# Nanobody design against a RelE/ParE family toxin

The target is a type II toxin-antitoxin system RelE/ParE family toxin from Bacteroidota, possibly a single domain of it.

Target sequence: MEKVVKKVIYSSKFFNDLQTIYLYGYEALGSTIADIFQEKILHLTYGLSYQSYLYPECRHLATKTQIYRNIILDDYLIIYRIKSTKIKVLRVLHGSRKIKTIKAVKKIKTK

Starting nanobody, numbered sequentially along the chain: QVQLVESGGGSVQAGGSLRLSCAASGNIDNILEMGWFRQGPGKEREGVASIFRSSGTTYYTDSVKGRFTISQDNAKNTIYLQMNSLKPEDTAMYFCAGSELERIPGGSYSLVYYWGRGTQVTVSS

Predicted starting complex, target first:
Amino acid sequence: MEKVVKKVIYSSKFFNDLQTIYLYGYEALGSTIADIFQEKILHLTYGLSYQSYLYPECRHLATKTQIYRNIILDDYLIIYRIKSTKIKVLRVLHGSRKIKTIKAVKKIKTK
Amino acid sequence: QVQLVESGGGSVQAGGSLRLSCAASGNIDNILEMGWFRQGPGKEREGVASIFRSSGTTYYTDSVKGRFTISQDNAKNTIYLQMNSLKPEDTAMYFCAGSELERIPGGSYSLVYYWGRGTQVTVSS
């Protein structure tokens, strides 16, 4: 049985999030640790093309079809959305962020 | 264009070792992570090991931890997979892969994979 391979696309807000996380880690822990953490985030998202349903639904973005999911890495949530041929990586947010901020992820346009 | 050329495959008895090489050429400056995937008879292609070119950070699938080691020689744009304590279940076509993020309209990015043609590894009991 062949696995359905989905194209992985990243929102511009996700990269703004990455930059924010990188700068925080750089200031607190130095460039080596900040680089490794950023690479870990990217590494996990690269696997979504093959294993998009591996991770649980984002509980603040519940839908009938459970298309909003998240990877949990330390205190961060990597939030993505599953479509028939595409995965869109939407945000990477600290889990302590206000629920309103997390719920706003639904407003990020696809395509 | 990116070319990935694997070498080092072959046949070996269980418990033996092999070393795979993958040389990258072309427009490779934007490749962030390189690695190895494998596909066994009647199985889906699965990730084996990968390495980030800039930091040298490595990742492994659980079934090969402690037995396989990925490494790189950036002067030669080459990655290696040292495979020790080989088992019959490691029998597969091994593919080299490289990944990059390609900018697309609207300030978004798309993940792009580049693949080699593969090299066969056969482990007999």

Every structure and binding effect described here is a computed prediction, and none has been measured.

## The CDR loops along the target's helices

Trial 1. The binder's Ser50, in CDR2, only grazes His43 on a target helix. What does mutating serine 50 to glutamate do?

Result: Predicted binding is about the same. Glu50 packs against target His43 to no evident benefit, so the starting design remains the current lead.

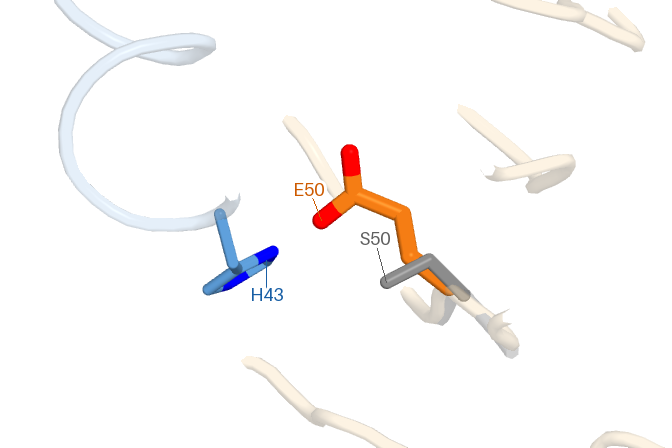
Serine 50 to glutamate beside target His43, with the old side chain gray, the new one orange and the target's residues blue. Dashes in these pictures mark polar contacts in a single prediction; some don't hold up in repeat predictions, and the text doesn't count them.

Trial 2. In CDR3, Gly106 brushes the target's Ser12. How does glycine 106 to aspartate fare?

Result: The mutation is predicted to leave binding essentially unchanged and is not kept. Asp106 makes no lasting contact with the target.

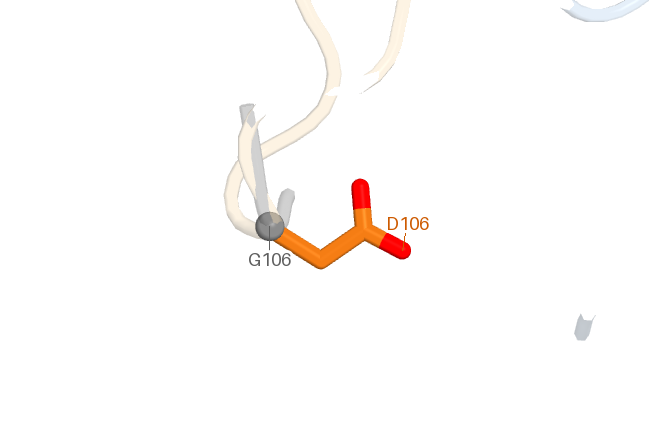
Glycine 106 to aspartate, with no target residue near enough to draw.

Trial 3. Glu33 in CDR1 hydrogen-bonds to target His43 and packs against it and Tyr46, while Phe52 in CDR2 rests on target Glu39 and His43. What follows from glutamate 33 to aspartate together with phenylalanine 52 to tyrosine?

Result: The pair is predicted to weaken binding and is dropped. Asp33 keeps target Tyr46 but loses His43, while Tyr52 adds a hydrogen bond to His43 and packing on Tyr46. Aspartate may be too short, though the two effects cannot be separated.

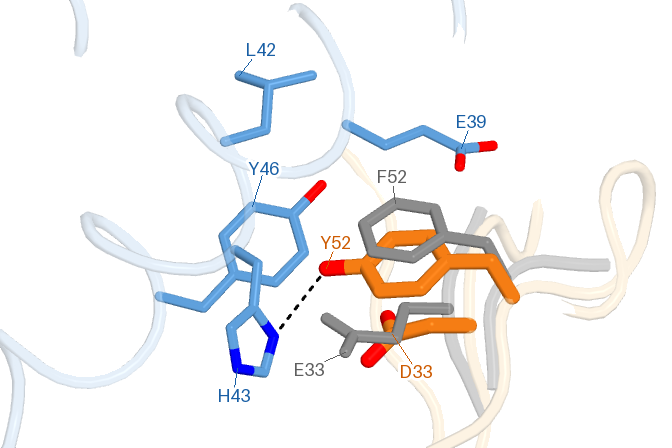
Glutamate 33 to aspartate and phenylalanine 52 to tyrosine, with target Glu39, Leu42, His43 and Tyr46.

Trial 4. Leu101 in CDR3 sits against the target's Tyr10, Phe15 and Tyr46. What happens with leucine 101 to alanine?

Result: This is predicted to diminish binding sharply and is discarded. Ala101 has no stable target contact. Leucine probably fills a hydrophobic space among those aromatic rings that a methyl group leaves empty.

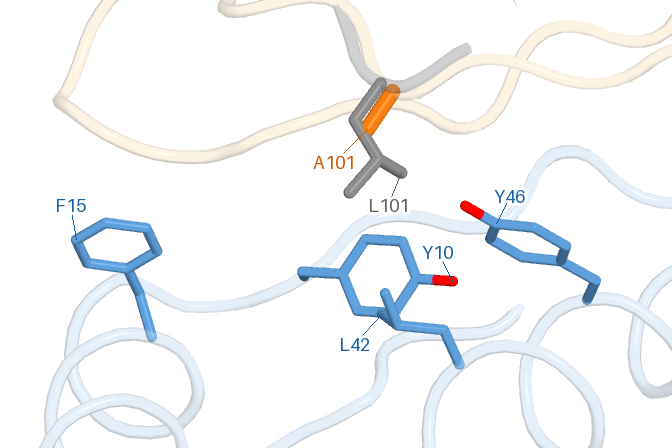
Leucine 101 to alanine, with target Tyr10, Phe15, Leu42 and Tyr46.

Trial 5. Ser99, also in CDR3, packs against target Tyr46. What is the effect of serine 99 to lysine?

Result: Lysine is predicted to boost binding, and this design becomes the current lead. Lys99 still touches target Tyr46, and the binder's Phe52, Ile104 and Trp115 gain contacts with target Tyr46, Ile9 and Tyr50, respectively. Lysine's long hydrocarbon stem may lie well against the ring and help seat the binder.

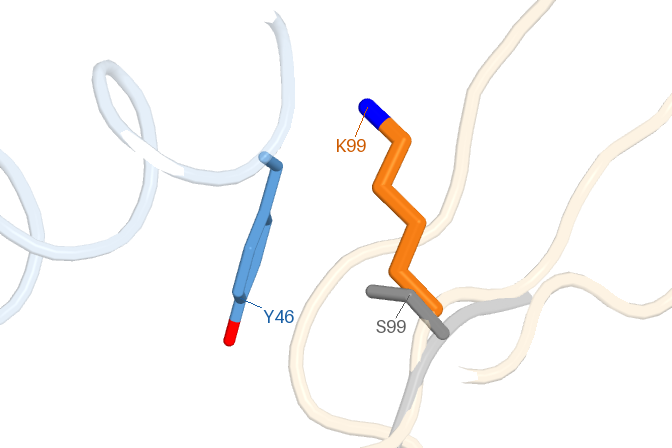
Serine 99 to lysine, with target Tyr46.

## CDR3 and the target's strand

Trial 6. The binder's Ile104 now leans on Ile9 in a target strand. Does isoleucine 104 to leucine make a difference?

Result: Little changes in predicted binding, so Ile104 stays. Leucine makes the same contact, suggesting that either hydrophobic shape serves.

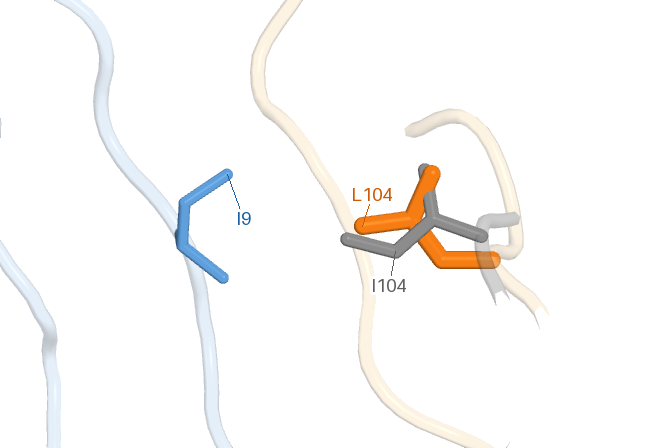
Isoleucine 104 to leucine, with target Ile9.

Trial 7. In CDR3, Ser108 lightly touches the target from Ile9 to Ser12, and Ser110 from Lys7 to Ile9. What comes of serine 108 to glutamate plus serine 110 to glutamate?

Result: Together they are predicted to strengthen binding, and both join the current lead. Glu108 packs on target Ile9, Tyr10 and Ser11 and forms a salt bridge with Lys88. Glu110 packs on target Lys7 and Ile9, with a salt bridge to Lys7. Added reach and complementary charge likely outweigh the loss of the binder's Tyr113 and Trp115 contacts with target Tyr50, though neither mutation can take sole credit.

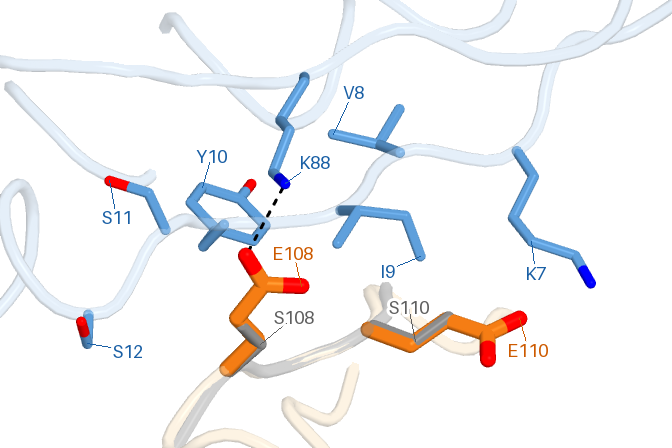
Serine 108 to glutamate and serine 110 to glutamate, with target Lys7 through Ser12 and Lys88.

Trial 8. The binder's Glu108 lies along target Ile9 to Ser11 and pairs with Lys88. How does glutamate 108 to proline compare?

Result: Proline is predicted to weaken binding greatly, so Glu108 stays. Pro108 touches target Ile9 and Lys111, but the salt bridge disappears, as does the contact between binder Ile104 and target Ile9. Both the lost charge and proline's rigid backbone could contribute.

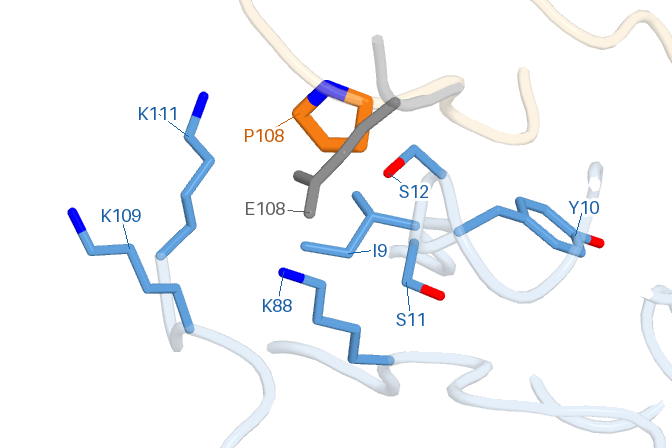
Glutamate 108 to proline, with target Ile9 through Ser12, Lys88, Lys109 and Lys111.

Trial 9. Leu32 in CDR1 skims target Tyr46, and Gly107 in CDR3 skims target Ser12. What about leucine 32 to tyrosine with glycine 107 to phenylalanine?

Result: The combination is predicted to diminish binding and is set aside. Neither ring finds a firm contact, and binder Phe52 loses target Tyr46. The contacts do not reveal which mutation is responsible.

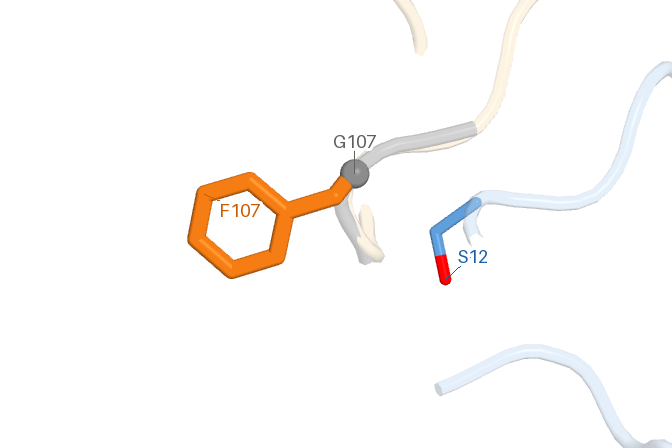
Glycine 107 to phenylalanine, with target Ser12.

Trial 10. Leu111 in CDR3 forms a backbone-to-backbone hydrogen bond with target Val8 and packs on Val8 and Tyr46. What does leucine 111 to isoleucine bring?

Result: The swap is predicted to weaken binding substantially and is not adopted. Ile111 keeps those contacts and adds target Tyr10, but binder Phe52 loses target Tyr46 and binder Glu110 loses target Ile9. Branching nearer the backbone may disturb the fit, although the contacts hardly explain so large an effect.

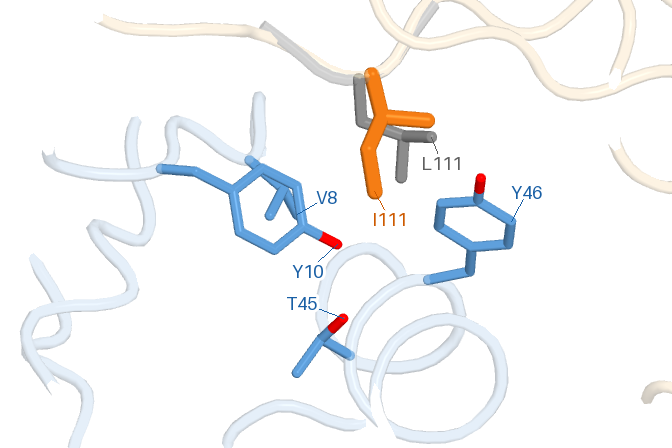
Leucine 111 to isoleucine, with target Val8, Tyr10, Thr45 and Tyr46.

## Around the target's Glu39 and His43

Trial 11. Thr57 in CDR2 hydrogen-bonds to target Glu39. How does threonine 57 to alanine turn out?

Result: Predicted binding holds steady, and the current lead stands. Ala57 is left just grazing target Glu39, so the hydrogen bond appears dispensable.

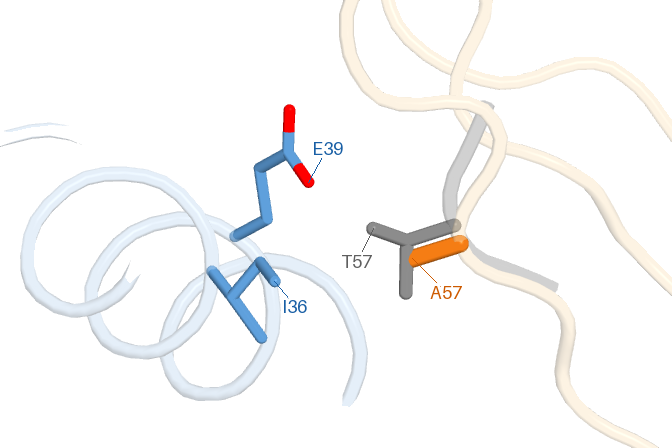
Threonine 57 to alanine, with target Ile36 and Glu39.

Trial 12. The binder's Glu33 hydrogen-bonds to target His43 and packs on Tyr46. What happens with glutamate 33 to asparagine?

Result: This mutation is predicted to diminish binding severely and is rejected. Asn33 bonds to target Glu39 instead, and the binder shifts. CDR2 picks up target Thr32 and Asp35, while binder Phe52 leaves target His43 and Tyr46 and framework Phe37 leaves target Tyr50. Glutamate's length and charge together probably anchor the original arrangement.

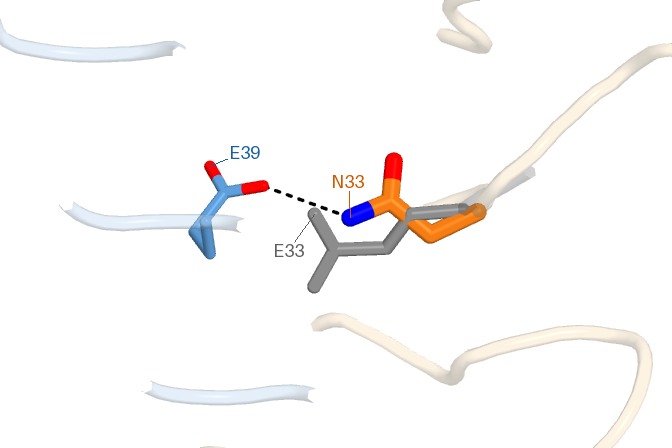
Glutamate 33 to asparagine near target Glu39, with the old binder laid onto the new pose.

Trial 13. The binder's Thr57 still hydrogen-bonds to target Glu39. What does threonine 57 to asparagine do?

Result: No appreciable change in binding is predicted, so Thr57 stays. Asn57 preserves the bond, yet does about as well as alanine, which points to a tolerant position.

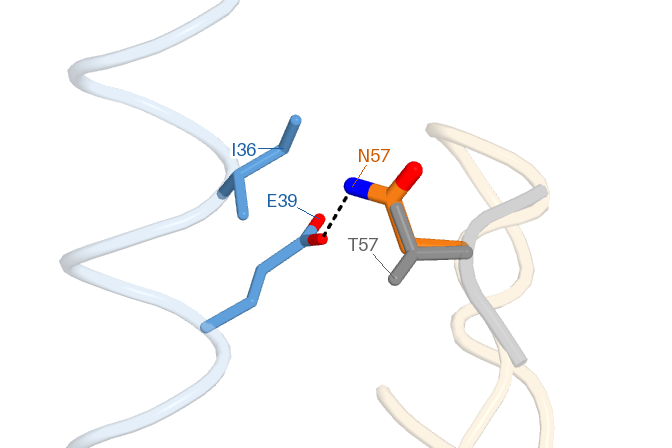
Threonine 57 to asparagine, with target Ile36 and Glu39.

Trial 14. Binder Glu33 meets target His43 and Tyr46, while binder Glu110 packs on target Ile9 and pairs with Lys7. How do glutamate 33 to tyrosine and glutamate 110 to tyrosine fare together?

Result: They are predicted to weaken binding drastically, and neither is kept. The binder has no reliably predicted placement, so new contacts cannot be described. Lost charge or added bulk at either site could be the cause.

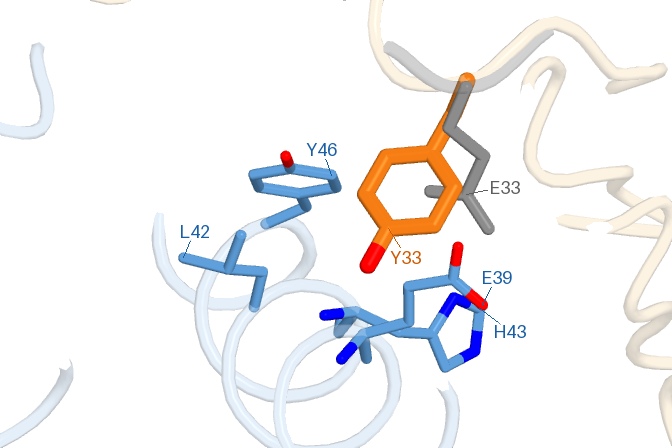
Glutamate 33 to tyrosine, with the variant laid onto the earlier design's pose beside target Glu39, Leu42, His43 and Tyr46.

Trial 15. In the current lead, Ser54 of CDR2 makes only glancing contact with target Glu39. Does serine 54 to threonine matter?

Result: Predicted binding stays roughly level, and Ser54 remains. Thr54 has no persistent target contact, so its extra methyl group seems to offer nothing.

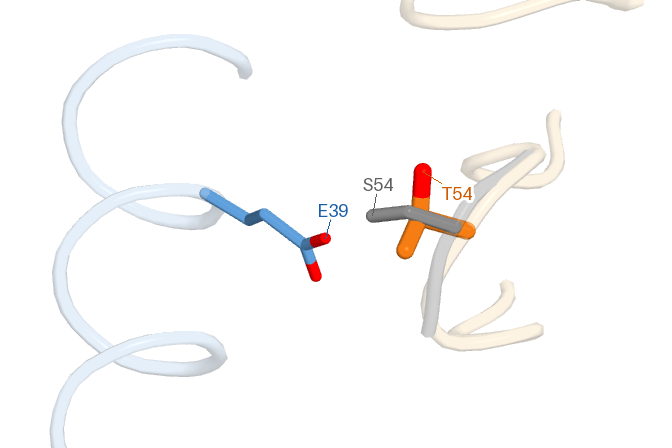
Serine 54 to threonine, with target Glu39.

## Across the helix and strand faces

Trial 16. Binder Glu33 bonds to target His43, and binder Glu108 pairs with target Lys88. What follows from glutamate 33 to valine with glutamate 108 to serine?

Result: The pair is predicted to diminish binding heavily and is dropped. How this variant sits on the target is uncertain. Both acids are gone, and since each was costly to replace alone, either loss may contribute.

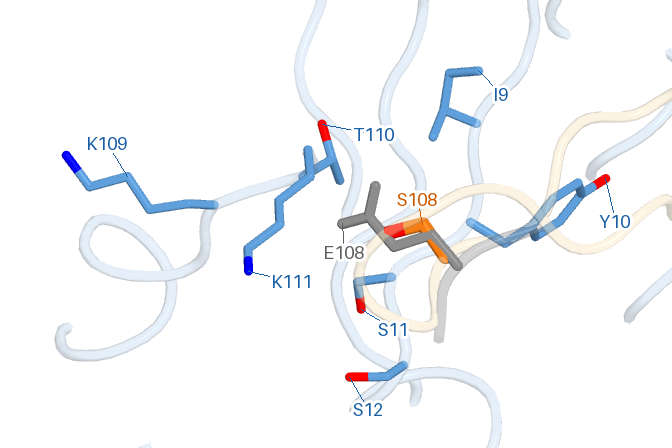
Glutamate 108 to serine, with target Ile9 through Ser12 and Lys109 through Lys111.

Trial 17. Tyr113 in CDR3 hydrogen-bonds to the backbone of target Tyr46. What is the effect of tyrosine 113 to phenylalanine?

Result: Binding is predicted to be much the same, and Tyr113 is retained. Lacking the hydroxyl, Phe113 merely brushes target Tyr46 and Ser49, so that bond seems to add little.

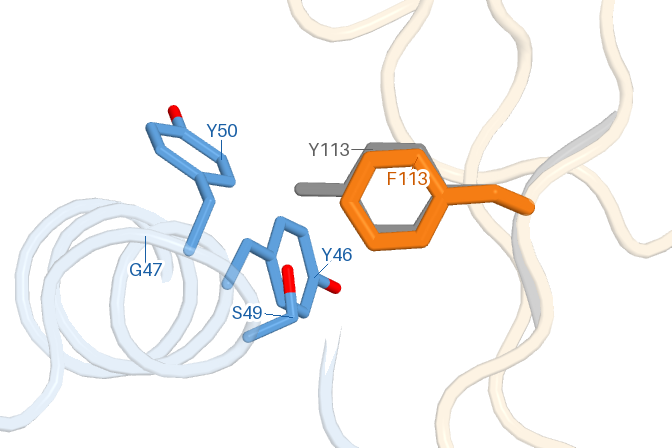
Tyrosine 113 to phenylalanine, with target Tyr46, Gly47, Ser49 and Tyr50.

Trial 18. The binder's Ser50 still only grazes target His43. What comes of serine 50 to aspartate?

Result: Aspartate is predicted to boost binding and enters the current lead. Asp50 packs on target His43, and the binder's Glu33, Arg45 and Tyr113 gain packing on target His43, Val4 and Ser49, respectively. Glutamate also reached His43 without helping, so the shorter acid may fit better, though glutamate was tried in the starting design.

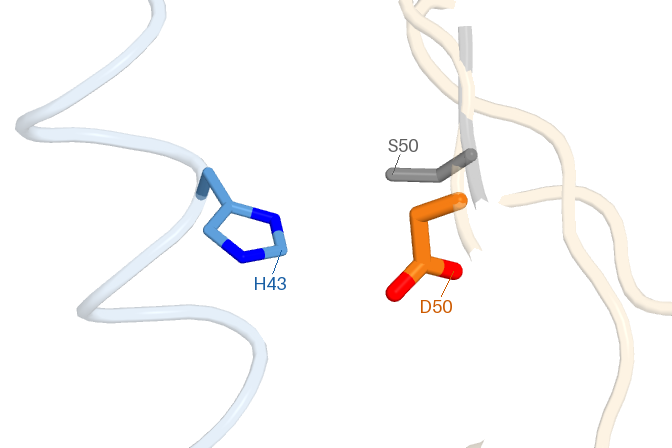
Serine 50 to aspartate, with target His43.

Trial 19. The binder's Glu110 now packs on target Lys7 and Ile9, without a steady salt bridge. How does glutamate 110 to phenylalanine compare?

Result: Phenylalanine is predicted to weaken binding, so Glu110 stays. Phe110 keeps target Ile9 but loses Lys7, and the binder's Ile104 and Glu108 both lose target Ile9. The ring may crowd its neighbours, and it offers no charge to complement the lysine.

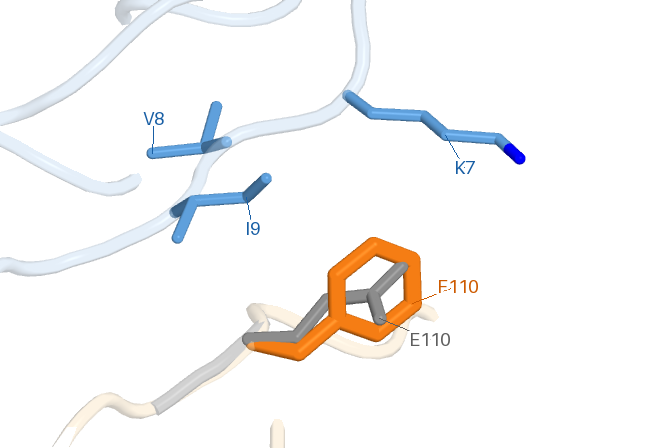
Glutamate 110 to phenylalanine, with target Lys7, Val8 and Ile9.

## The whole interface

The best design comes from trial 18 and carries serine 50 to aspartate, serine 99 to lysine, serine 108 to glutamate and serine 110 to glutamate. It is predicted to bind far more strongly than the starting nanobody, with a confidently modelled interface.

Final sequence: QVQLVESGGGSVQAGGSLRLSCAASGNIDNILEMGWFRQGPGKEREGVADIFRSSGTTYYTDSVKGRFTISQDNAKNTIYLQMNSLKPEDTAMYFCAGKELERIPGGEYELVYYWGRGTQVTVSS

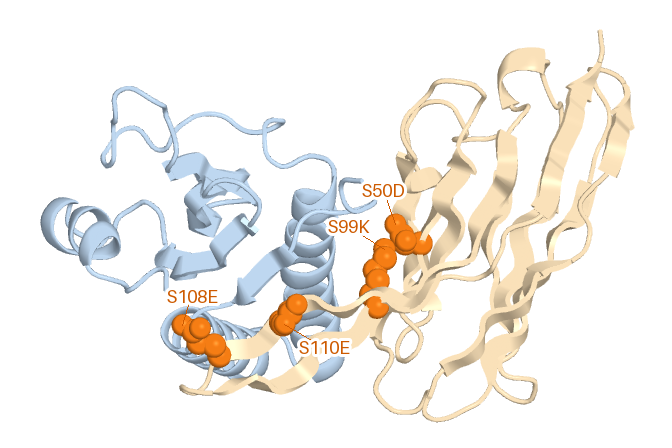
The final complex, with the target pale blue, the binder pale orange and the side chains that differ from the start as orange spheres.

On the target's helical face, the predictions favor acids of particular lengths beside His43: glutamate at binder position 33 and aspartate at 50, with Phe52 packed alongside. Target Tyr46 suits hydrocarbon contact from the binder's Lys99, Leu101 and Leu111, with Leu101 also meeting target Tyr10 and Phe15.

Along the target's strand, the favored design keeps backbone hydrogen bonds from binder Tyr109 and Leu111 to target Tyr10 and Val8. It also places glutamates at binder positions 108 and 110, near target Lys88 and Lys7. Binder positions 54, 57, 104, 106 and 113 tolerate the mutations tried but gain nothing.

The predictions argue against replacing the binder's Glu33, shrinking Leu101, changing the branching of Leu111, or putting proline at 108 or an aromatic ring at 110.